The binder covers a mostly helical surface on a HEAT repeat domain-containing protein from a marine sediment metagenome. The surface has a hydrophobic middle of isoleucines, a proline and a valine, with a histidine beside it and glutamates and lysines around the edge. The binder is a 112-residue nanobody (VHH).

Target sequence: MAENKDVEGLIGVLIHNKNKHIVKRAIFALGEIKDKKAVEPLIEVGLKSGLITIRSAAIRALGDIGSNEAVKPLTMLMNDEKEKLNVREEISEVLGKIASEEVVTSLIAALG

Starting binder: EVQLVESGGGLVQAGGSLRLSCVASGITVRNAVMAWYRQPPGNERDWVATIVGSYRQYADSVKGRFTVSRDNAKNTLYLQMNSLEPEDTATYYCWDYKYDIWGQGTLVTVSS

The predicted pose of the binder on its target:
């Protein structure tokens, strides 16, 4: 796992960097690191971006992190008729991924 | 119309404390992505602190001394500055991510 400074640095890029290609790469890296610290920044900056490529990257990163915090914002975006169909379909896939991981986690906890 | 108005700056001795305020209108600070920046005399504007939901991040130079917070009832963002040093002398600016707007700034002078 990456150190806290790496995650905070990537969140700083997400919020403050004006180069959308660099922002997109930071989003992918945050998804790979899976630190829940990134969830609120990804929701408030990534999911609400005016750029479809950034929104899609954020949706994927939130799915990779798997935090339940993302379920409500993702569901709201999935149901937004103004959102592109392919993005809404991607959200449905990601919500399924989050739900499956929650079931596995609950089963592990019950067995312990 | 979105406006940010900073206040609370002034002259303070090294080691002292100040609390800066940023009163927002036209936006709700509760879920806003906001930051503090500062511009030392004759220098470029530097990032100080960021707030996103419960996430807070600080520049290395102020970490442990400065705290960003908000009062949703007063629609105000705060920067608590402790253990001030002469190098903290700057005009401090409040910034909103969504609208990319700045306040007028408030001057902080730290004397030795």
């Amino acid at each position: 796992m990456a150190e806290n400074k790496d995650v905070e640095g990537l969140i700083g890029v997400l919020i403050h960097n004006k180069n959308k290609h660099i922002v997109k790469r930071a989003i992918f890296a945050l998804g790979e690191i899976k630190d829940k610290k990134a969830v609120e920044p990804l929701i408030e900056v990534g999911l609400k971006s005016g750029l479809i490529t950034i929104r899609s990257a954020a949706i994927r990163a939130l799915g990779d992190i798997g935090s339940n915090e993302a379920v409500k914002p993702l569901t709201m975006l999935m149901n937004d008729e103004k959102e592109k169909l392919n993005v809404r379909e991607e959200i449905s896939e990601v919500l399924g991924k989050i739900a499956s991981e929650e079931v596995v986690t609950s089963l592990i906890a019950a067995l312990g | 119309e979105v406006q940010l108005v900073e206040s609370g700056g002034g002259l303070v001795q090294a080691g002292g404390s100040l609390r800066l305020s940023c009163v927002a209108s036209g936006i709700t600070v509760r879920n806003a992505v906001m930051a503090w920046y500062r511009q030392p005399p004759g220098n470029e504007r530097d990032w100080v602190a960021t707030i996103v939901g419960s996430y807070r991040q600080y520049a290395d130079s102020v970490k442990g001394r400065f705290t960003v917070s908000r009062d949703n009832a007063k629609n105000t963002l705060y920067l608590q500055m402790n253990s001030l040093e002469p190098e903290d002398t700057a005009t401090y600016y409040c910034w909103d991510y969504k609208y990319d707007i700045w306040g007028q700034g408030t001057l902080v002078t730290v004397s030795s």

Numbering runs sequentially along each chain and follows no antibody scheme. All structures and effects here come from computation, and none has been confirmed by experiment.

At the start, the binder's CDR2 lies across target I11, K37, E40, P41 and E44 and reaches E8. In CDR3, W95 and Y97 cover target I15, and D100 pairs with target K18. Binder Y37 and T50 hydrogen-bond to target H16. Each variant is built on the best design so far, called the parent.

## Variant 1: A35R

Binder A35, in CDR1, only grazes target H16. With A35R, predicted binding falls far below the parent's, and no reliable bound arrangement emerges. Binder Y37, T50 and W95 already surround H16, so there is probably no room for a long, charged side chain. The starting design remains the parent.

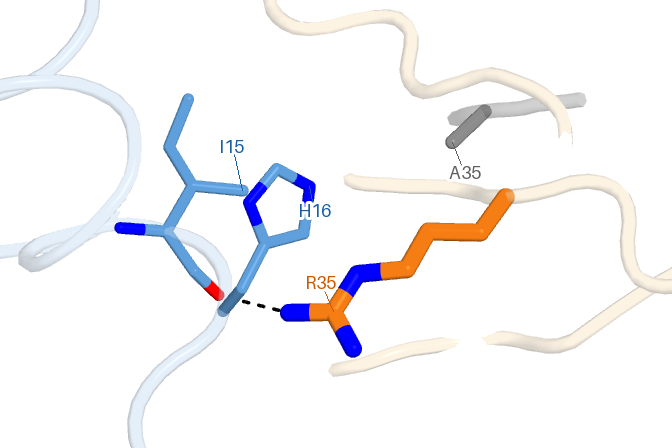
A35R near target I15 and H16, with the old side chain in gray, the new one in orange and target residues in blue. Throughout, dashed lines are the polar contacts of just the one model drawn; the description keeps to bonds found in a majority of the models.

## Variant 2: G53K/S54T

Both positions are in CDR2. Binder G53 brushes target E40, and S54 hydrogen-bonds to it through backbone and side chain. The variant's predicted grip is tighter than the parent's.

K53 lies against target E40 and E44 and forms a salt bridge with E44, while T54 keeps the serine's hydrogen bonds. A positive charge suits this acidic edge and is the likelier source of the gain, though the two mutations are not separated here. Both are carried forward.

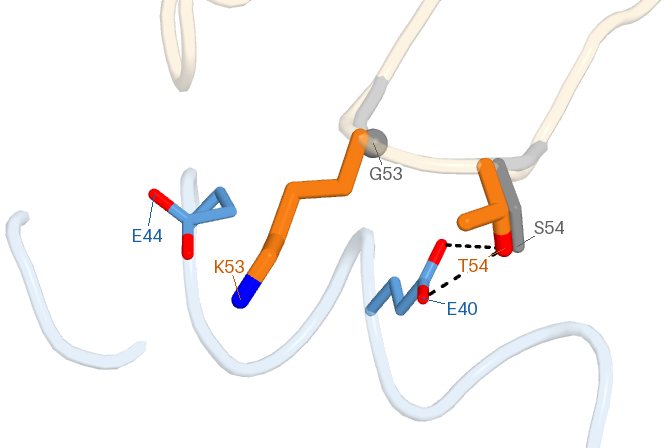
G53K/S54T beside target E40 and E44.

## Variant 3: K53F

Binder K53 touches target E40 and pairs with E44. The model estimates that K53F greatly diminishes binding. F53 still meets E40, but the salt bridge is gone, and binder V52 loses its own contact with E40. Bulk alone appears to be a poor substitute for positive charge between these glutamates. K53 stays.

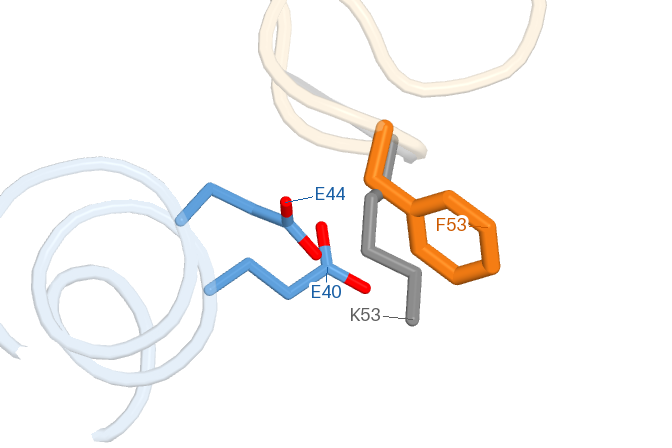
K53F with target E40 and E44.

## Variant 4: Y55F/Y97M

Binder Y55, in CDR2, rests on target I11 and P41, with its backbone hydrogen-bonded to E40. Y97, in CDR3, covers target I15 and V45. Together the mutations are predicted to make a much poorer binder.

F55 keeps the tyrosine's contacts and also meets K37, and M97 still reaches I15 and V45. Binder W95 comes away from I15, while T50 settles against I15 and H16 and W47 gains a hydrogen bond to H16. These shifts do not readily explain so large a loss, and either mutation could be responsible. Neither is kept.

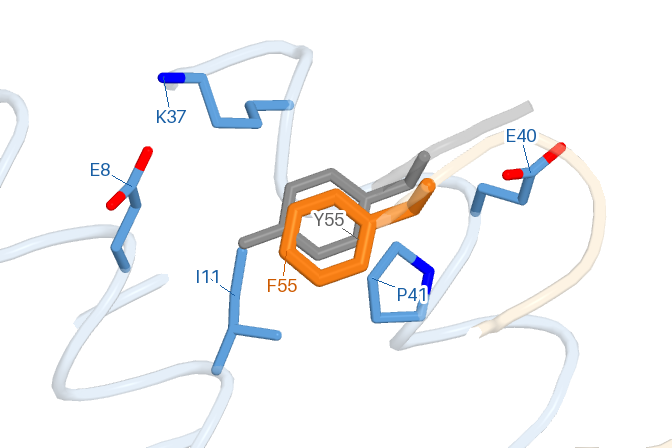
Y55F among target E8, I11, K37, E40 and P41.

## Variant 5: Y97W

Binder Y97 lies over target I15 and V45. Placed in the parent, Y97W shifts predicted binding favorably. W97 holds both contacts and extends to target K48, and elsewhere binder D60 gains a salt bridge with target K5. The larger ring probably covers more of the hydrophobic patch, along with the lysine's carbon chain. W97 joins K53 and T54 in the parent.

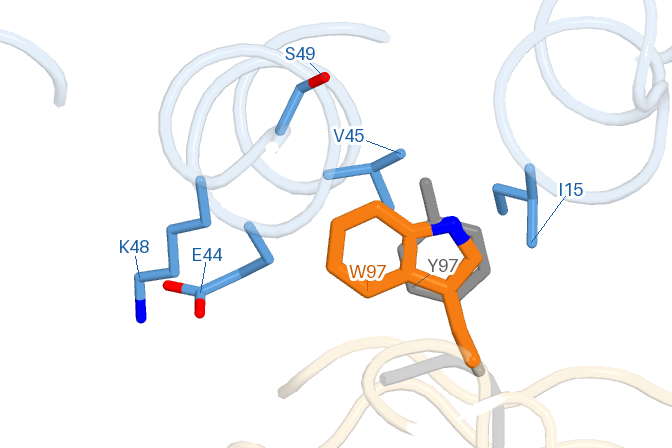
Y97W with target I15, E44, V45, K48 and S49.

## Variant 6: Y55W/Q57D

Binder Y55 sits against target I11, K37 and P41. Q57, also in CDR2, leans on target E8 and hydrogen-bonds to its backbone. Predicted binding is sharply down with Y55W/Q57D.

W55 trades K37 for I15 and keeps the backbone bond to E40. D57 loses the glutamine's hydrogen bond and brings a negative charge close to E8. Repulsion is a plausible cause, although the bulkier ring may contribute. The parent is unchanged.

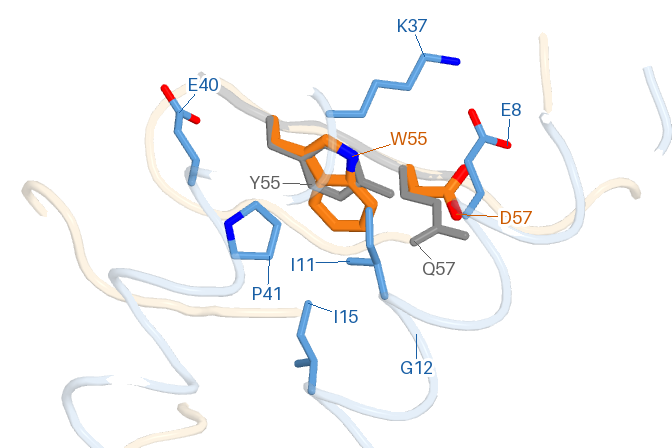
Y55W/Q57D with target E8, I11, G12, I15, K37, E40 and P41.

## Variant 7: K53N/Y55G

Binder K53 pairs with target E44, and the Y55 ring spans I11, K37 and P41. This variant's predicted grip is far looser, and the model cannot place it on the target with confidence. Removing both the charge and the ring probably leaves CDR2 with too little to hold it in place, but the share of each is unknown. Both mutations are dropped.

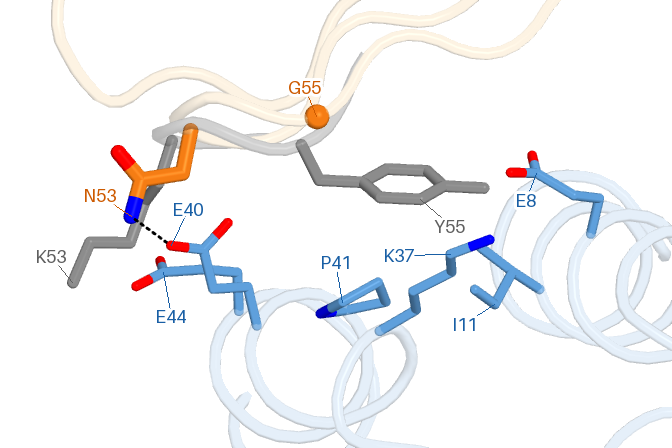
K53N/Y55G with target E8, I11, K37, E40, P41 and E44.

## Variant 8: Y55R

Here binder Y55 changes alone, at its site on target I11, K37 and P41. The model estimates a severe loss of binding and finds no dependable pose. Arginine likely fits this largely nonpolar surface less well than a phenol ring does, and its charge could be repelled by K37. The parent keeps Y55.

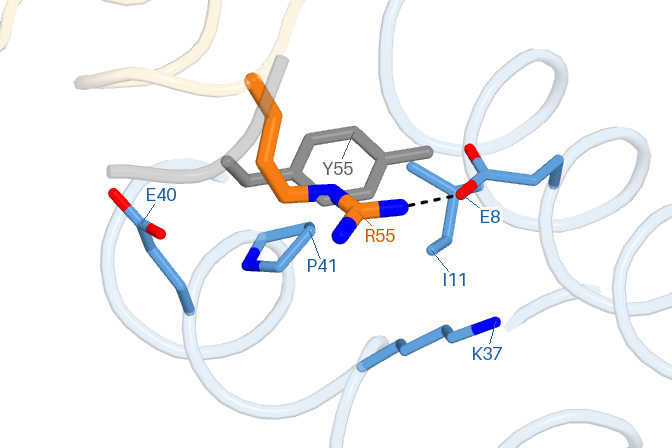
Y55R near target E8, I11, K37, E40 and P41.

## Variant 9: R30K

Binder R30, in CDR1, has no lasting contact with the target. R30K is predicted to leave binding about the same. K30 also stays clear of the target, so this exchange of positive side chains has little to act on. It is not carried forward.

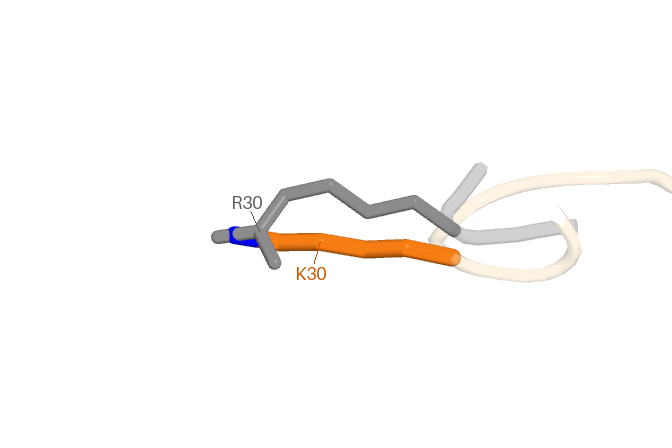
R30K, with no target residue close enough to be drawn.

## Variant 10: V52L/W97R

Binder V52, in CDR2, touches target E40 and E44, while W97 covers I15, V45 and K48. The pair leaves predicted binding roughly where it was.

L52 reaches I15, E40 and P41. R97 gives up K48 but still lies along I15 and V45, and it hydrogen-bonds to the backbone of I15. Binder K53 gains a backbone hydrogen bond to E40, whereas V33 loses E44 and W95 loses I15. Gains and losses may cancel, so neither mutation can be assumed neutral alone. The parent stands.

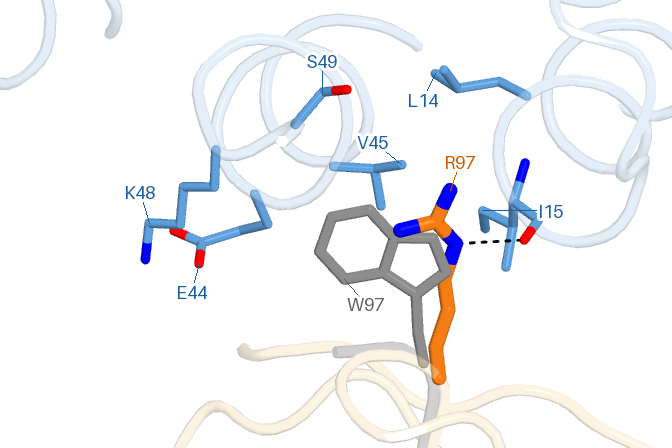
W97R with target L14, I15, E44, V45, K48 and S49.

## Variant 11: Y55F/D100N

Binder Y55 contacts target I11, K37 and P41, and D100, in CDR3, forms a salt bridge with K18 in a target loop. Predicted binding drops steeply with Y55F/D100N.

F55 reproduces the tyrosine's contacts. N100 has no stable partner, and binder W97 slips off I15. Losing the charge pair may loosen CDR3, but Y55F is also present in an earlier large loss, so D100N cannot take the blame alone. Neither is kept.

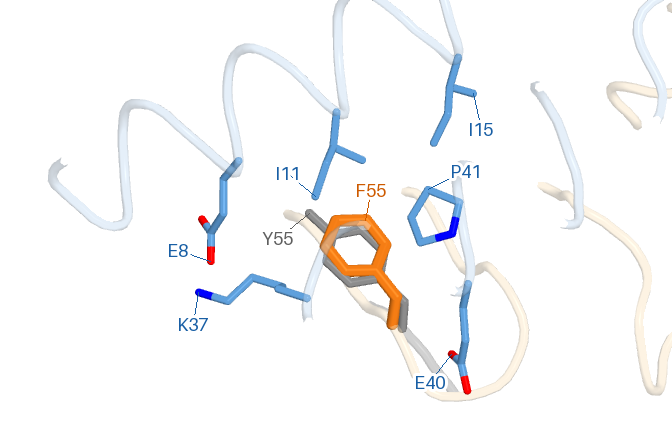
Y55F with target E8, I11, I15, K37, E40 and P41.

## Variant 12: Y55F/Q57E

Binder Y55 again starts on target I11, K37 and P41, with Q57 hydrogen-bonded to the backbone of E8. The computed grip is much looser than the parent's.

F55 loses K37. E57 still touches E8, but it lacks the hydrogen bond and sets one carboxylate near another. This echoes Q57D and suggests that an acid is unwelcome here, though both acids come with a change at position 55. The parent is retained.

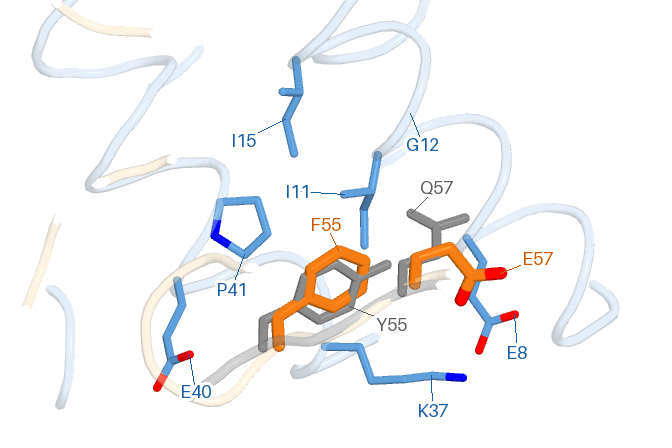
Y55F/Q57E with target E8, I11, G12, I15, K37, E40 and P41.

## Variant 13: A35K

Binder A35 makes only glancing contact with target H16. The model estimates that A35K weakens binding drastically, and no convincing complex forms. Lysine behaves as arginine does, which supports a cramped site, although size and positive charge cannot be told apart. A35 stays.

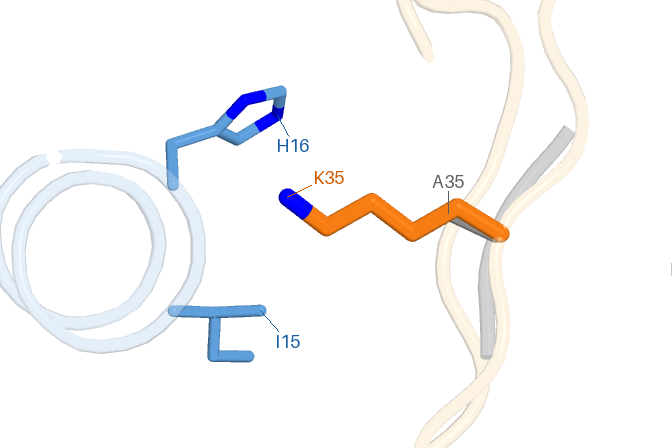
A35K near target I15 and H16.

## Variant 14: V29I/V33A

Both positions are in CDR1. Binder V29 makes no persistent target contact, and V33 presses against target E44 and V45. The pair is predicted to give a better binder.

I29 remains away from the target, and A33 only skims V45. Elsewhere, binder K53 gains a salt bridge with target E69, W97 extends to S49, and K63 loses its salt bridge with E8. The smaller residue at 33 may let the neighboring loops settle differently, or I29 may adjust CDR1 from within. Both mutations enter the parent.

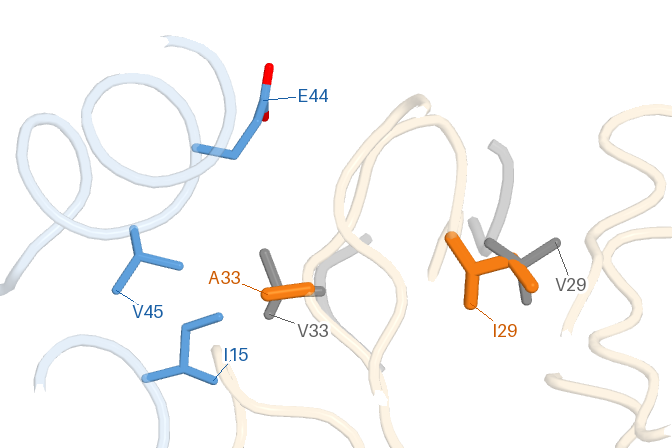
V29I/V33A with target I15, E44 and V45.

## Variant 15: T54R/Y55F

Binder T54 touches target E40 and hydrogen-bonds to it through backbone and side chain. Y55 adds its own backbone bond to E40, with its ring on I11, K37 and P41. The mutations shift predicted binding unfavorably, though less than in the other Y55F variants.

R54 forms salt bridges with E40 and E69 in place of the threonine's side-chain hydrogen bond. F55 keeps the ring contacts but loses the backbone bond. The new charge pairs may partly offset a cost of Y55F, or the arginine may itself disturb the loop. Neither is adopted.

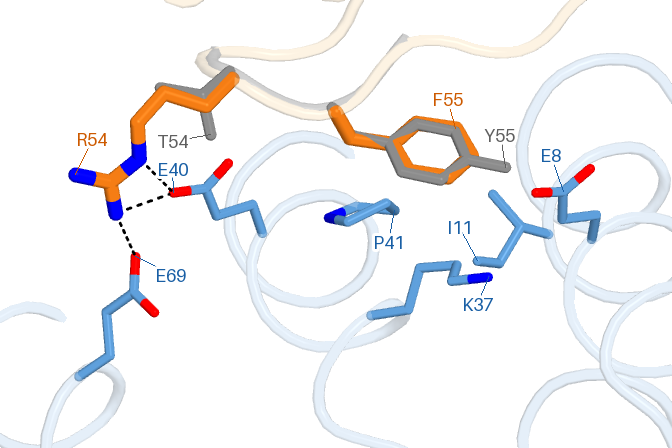
T54R/Y55F with target E8, I11, K37, E40, P41 and E69.

## Variant 16: N31H/V52I

Binder N31, in CDR1, is just within reach of target E44, and V52 rests against the same residue. Predicted binding is down with N31H/V52I.

H31 remains marginal. I52 adds contacts with I15 and P41, while binder K53 loses its salt bridge with E69 and lies against E44. The extra bulk at 52 may nudge the lysine away from its partner, though an effect of H31 is not excluded. The parent is unchanged.

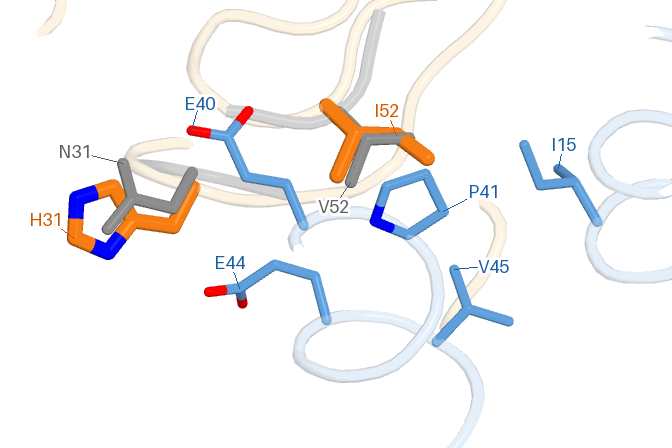
N31H/V52I with target I15, E40, P41, E44 and V45.

## Variant 17: N31Y/Y55T

Binder N31 lightly touches target E44, and Y55 covers I11, K37 and P41. The predicted grip is far looser, with no trustworthy bound pose. Threonine is probably too short to replace the ring, in line with the other losses at position 55, but the large Y31 could also interfere. Both mutations are dropped.

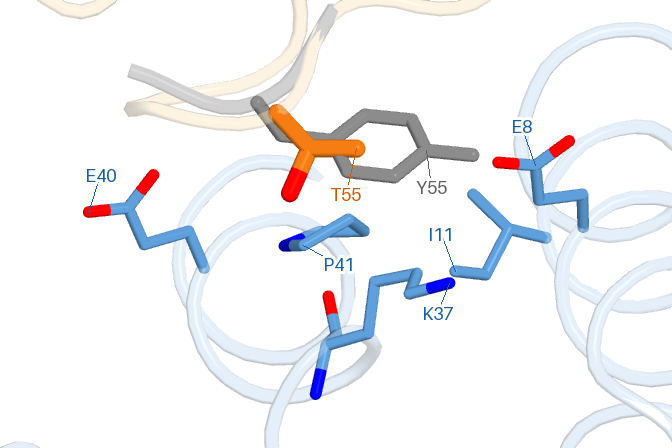
Y55T with target E8, I11, K37, E40 and P41, with the variant laid onto the earlier design's pose.

## What the target wants

The best design is variant 14, which carries V29I/V33A/G53K/S54T/Y97W. It is predicted to bind far better than the starting design, and its interface is modelled with confidence.

Final binder: EVQLVESGGGLVQAGGSLRLSCVASGITIRNAAMAWYRQPPGNERDWVATIVKTYRQYADSVKGRFTVSRDNAKNTLYLQMNSLEPEDTATYYCWDWKYDIWGQGTLVTVSS

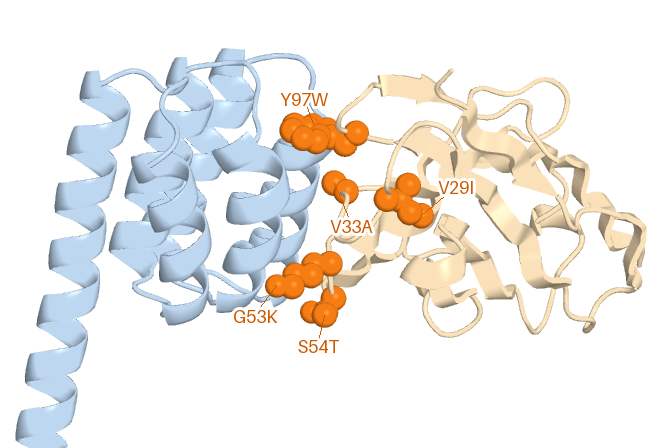
The whole final complex, with the target in pale blue, the binder in pale orange and side chains that differ from the start as orange spheres.

The predictions favor aromatic cover for the target's hydrophobic middle. Binder Y55 lies on I11, K37 and P41, and every variant that replaces it fares worse. That includes phenylalanine, although it is never tried alone and the contacts show no clear role for the tyrosine's hydroxyl. W95 covers I15 and H16, and W97 spans I15, V45, K48 and S49. Tryptophan outperforms tyrosine at 97, while arginine holds level there when paired with V52L.

Around the edge, the predictions favor complementary charges and hydrogen bonds. Binder K53 pairs with target E44 or, in the final design, E69. T54 and the Y55 backbone hold E40, neutral Q57 bonds to the backbone of E8, and D100 pairs with K18. Binder Y37 and T50 hydrogen-bond to target H16 throughout the path from start to final design, but neither is mutated.

Small side chains appear to suit the binder at 35 and, alongside I29, at 33, while larger ones at 52 show no predicted advantage. The clearest things to avoid are a long positive residue at 35, phenylalanine in place of K53 and arginine in place of Y55. On the less direct evidence of paired mutations, the predictions also disfavor an acid at 57 and loss of the charge at 100.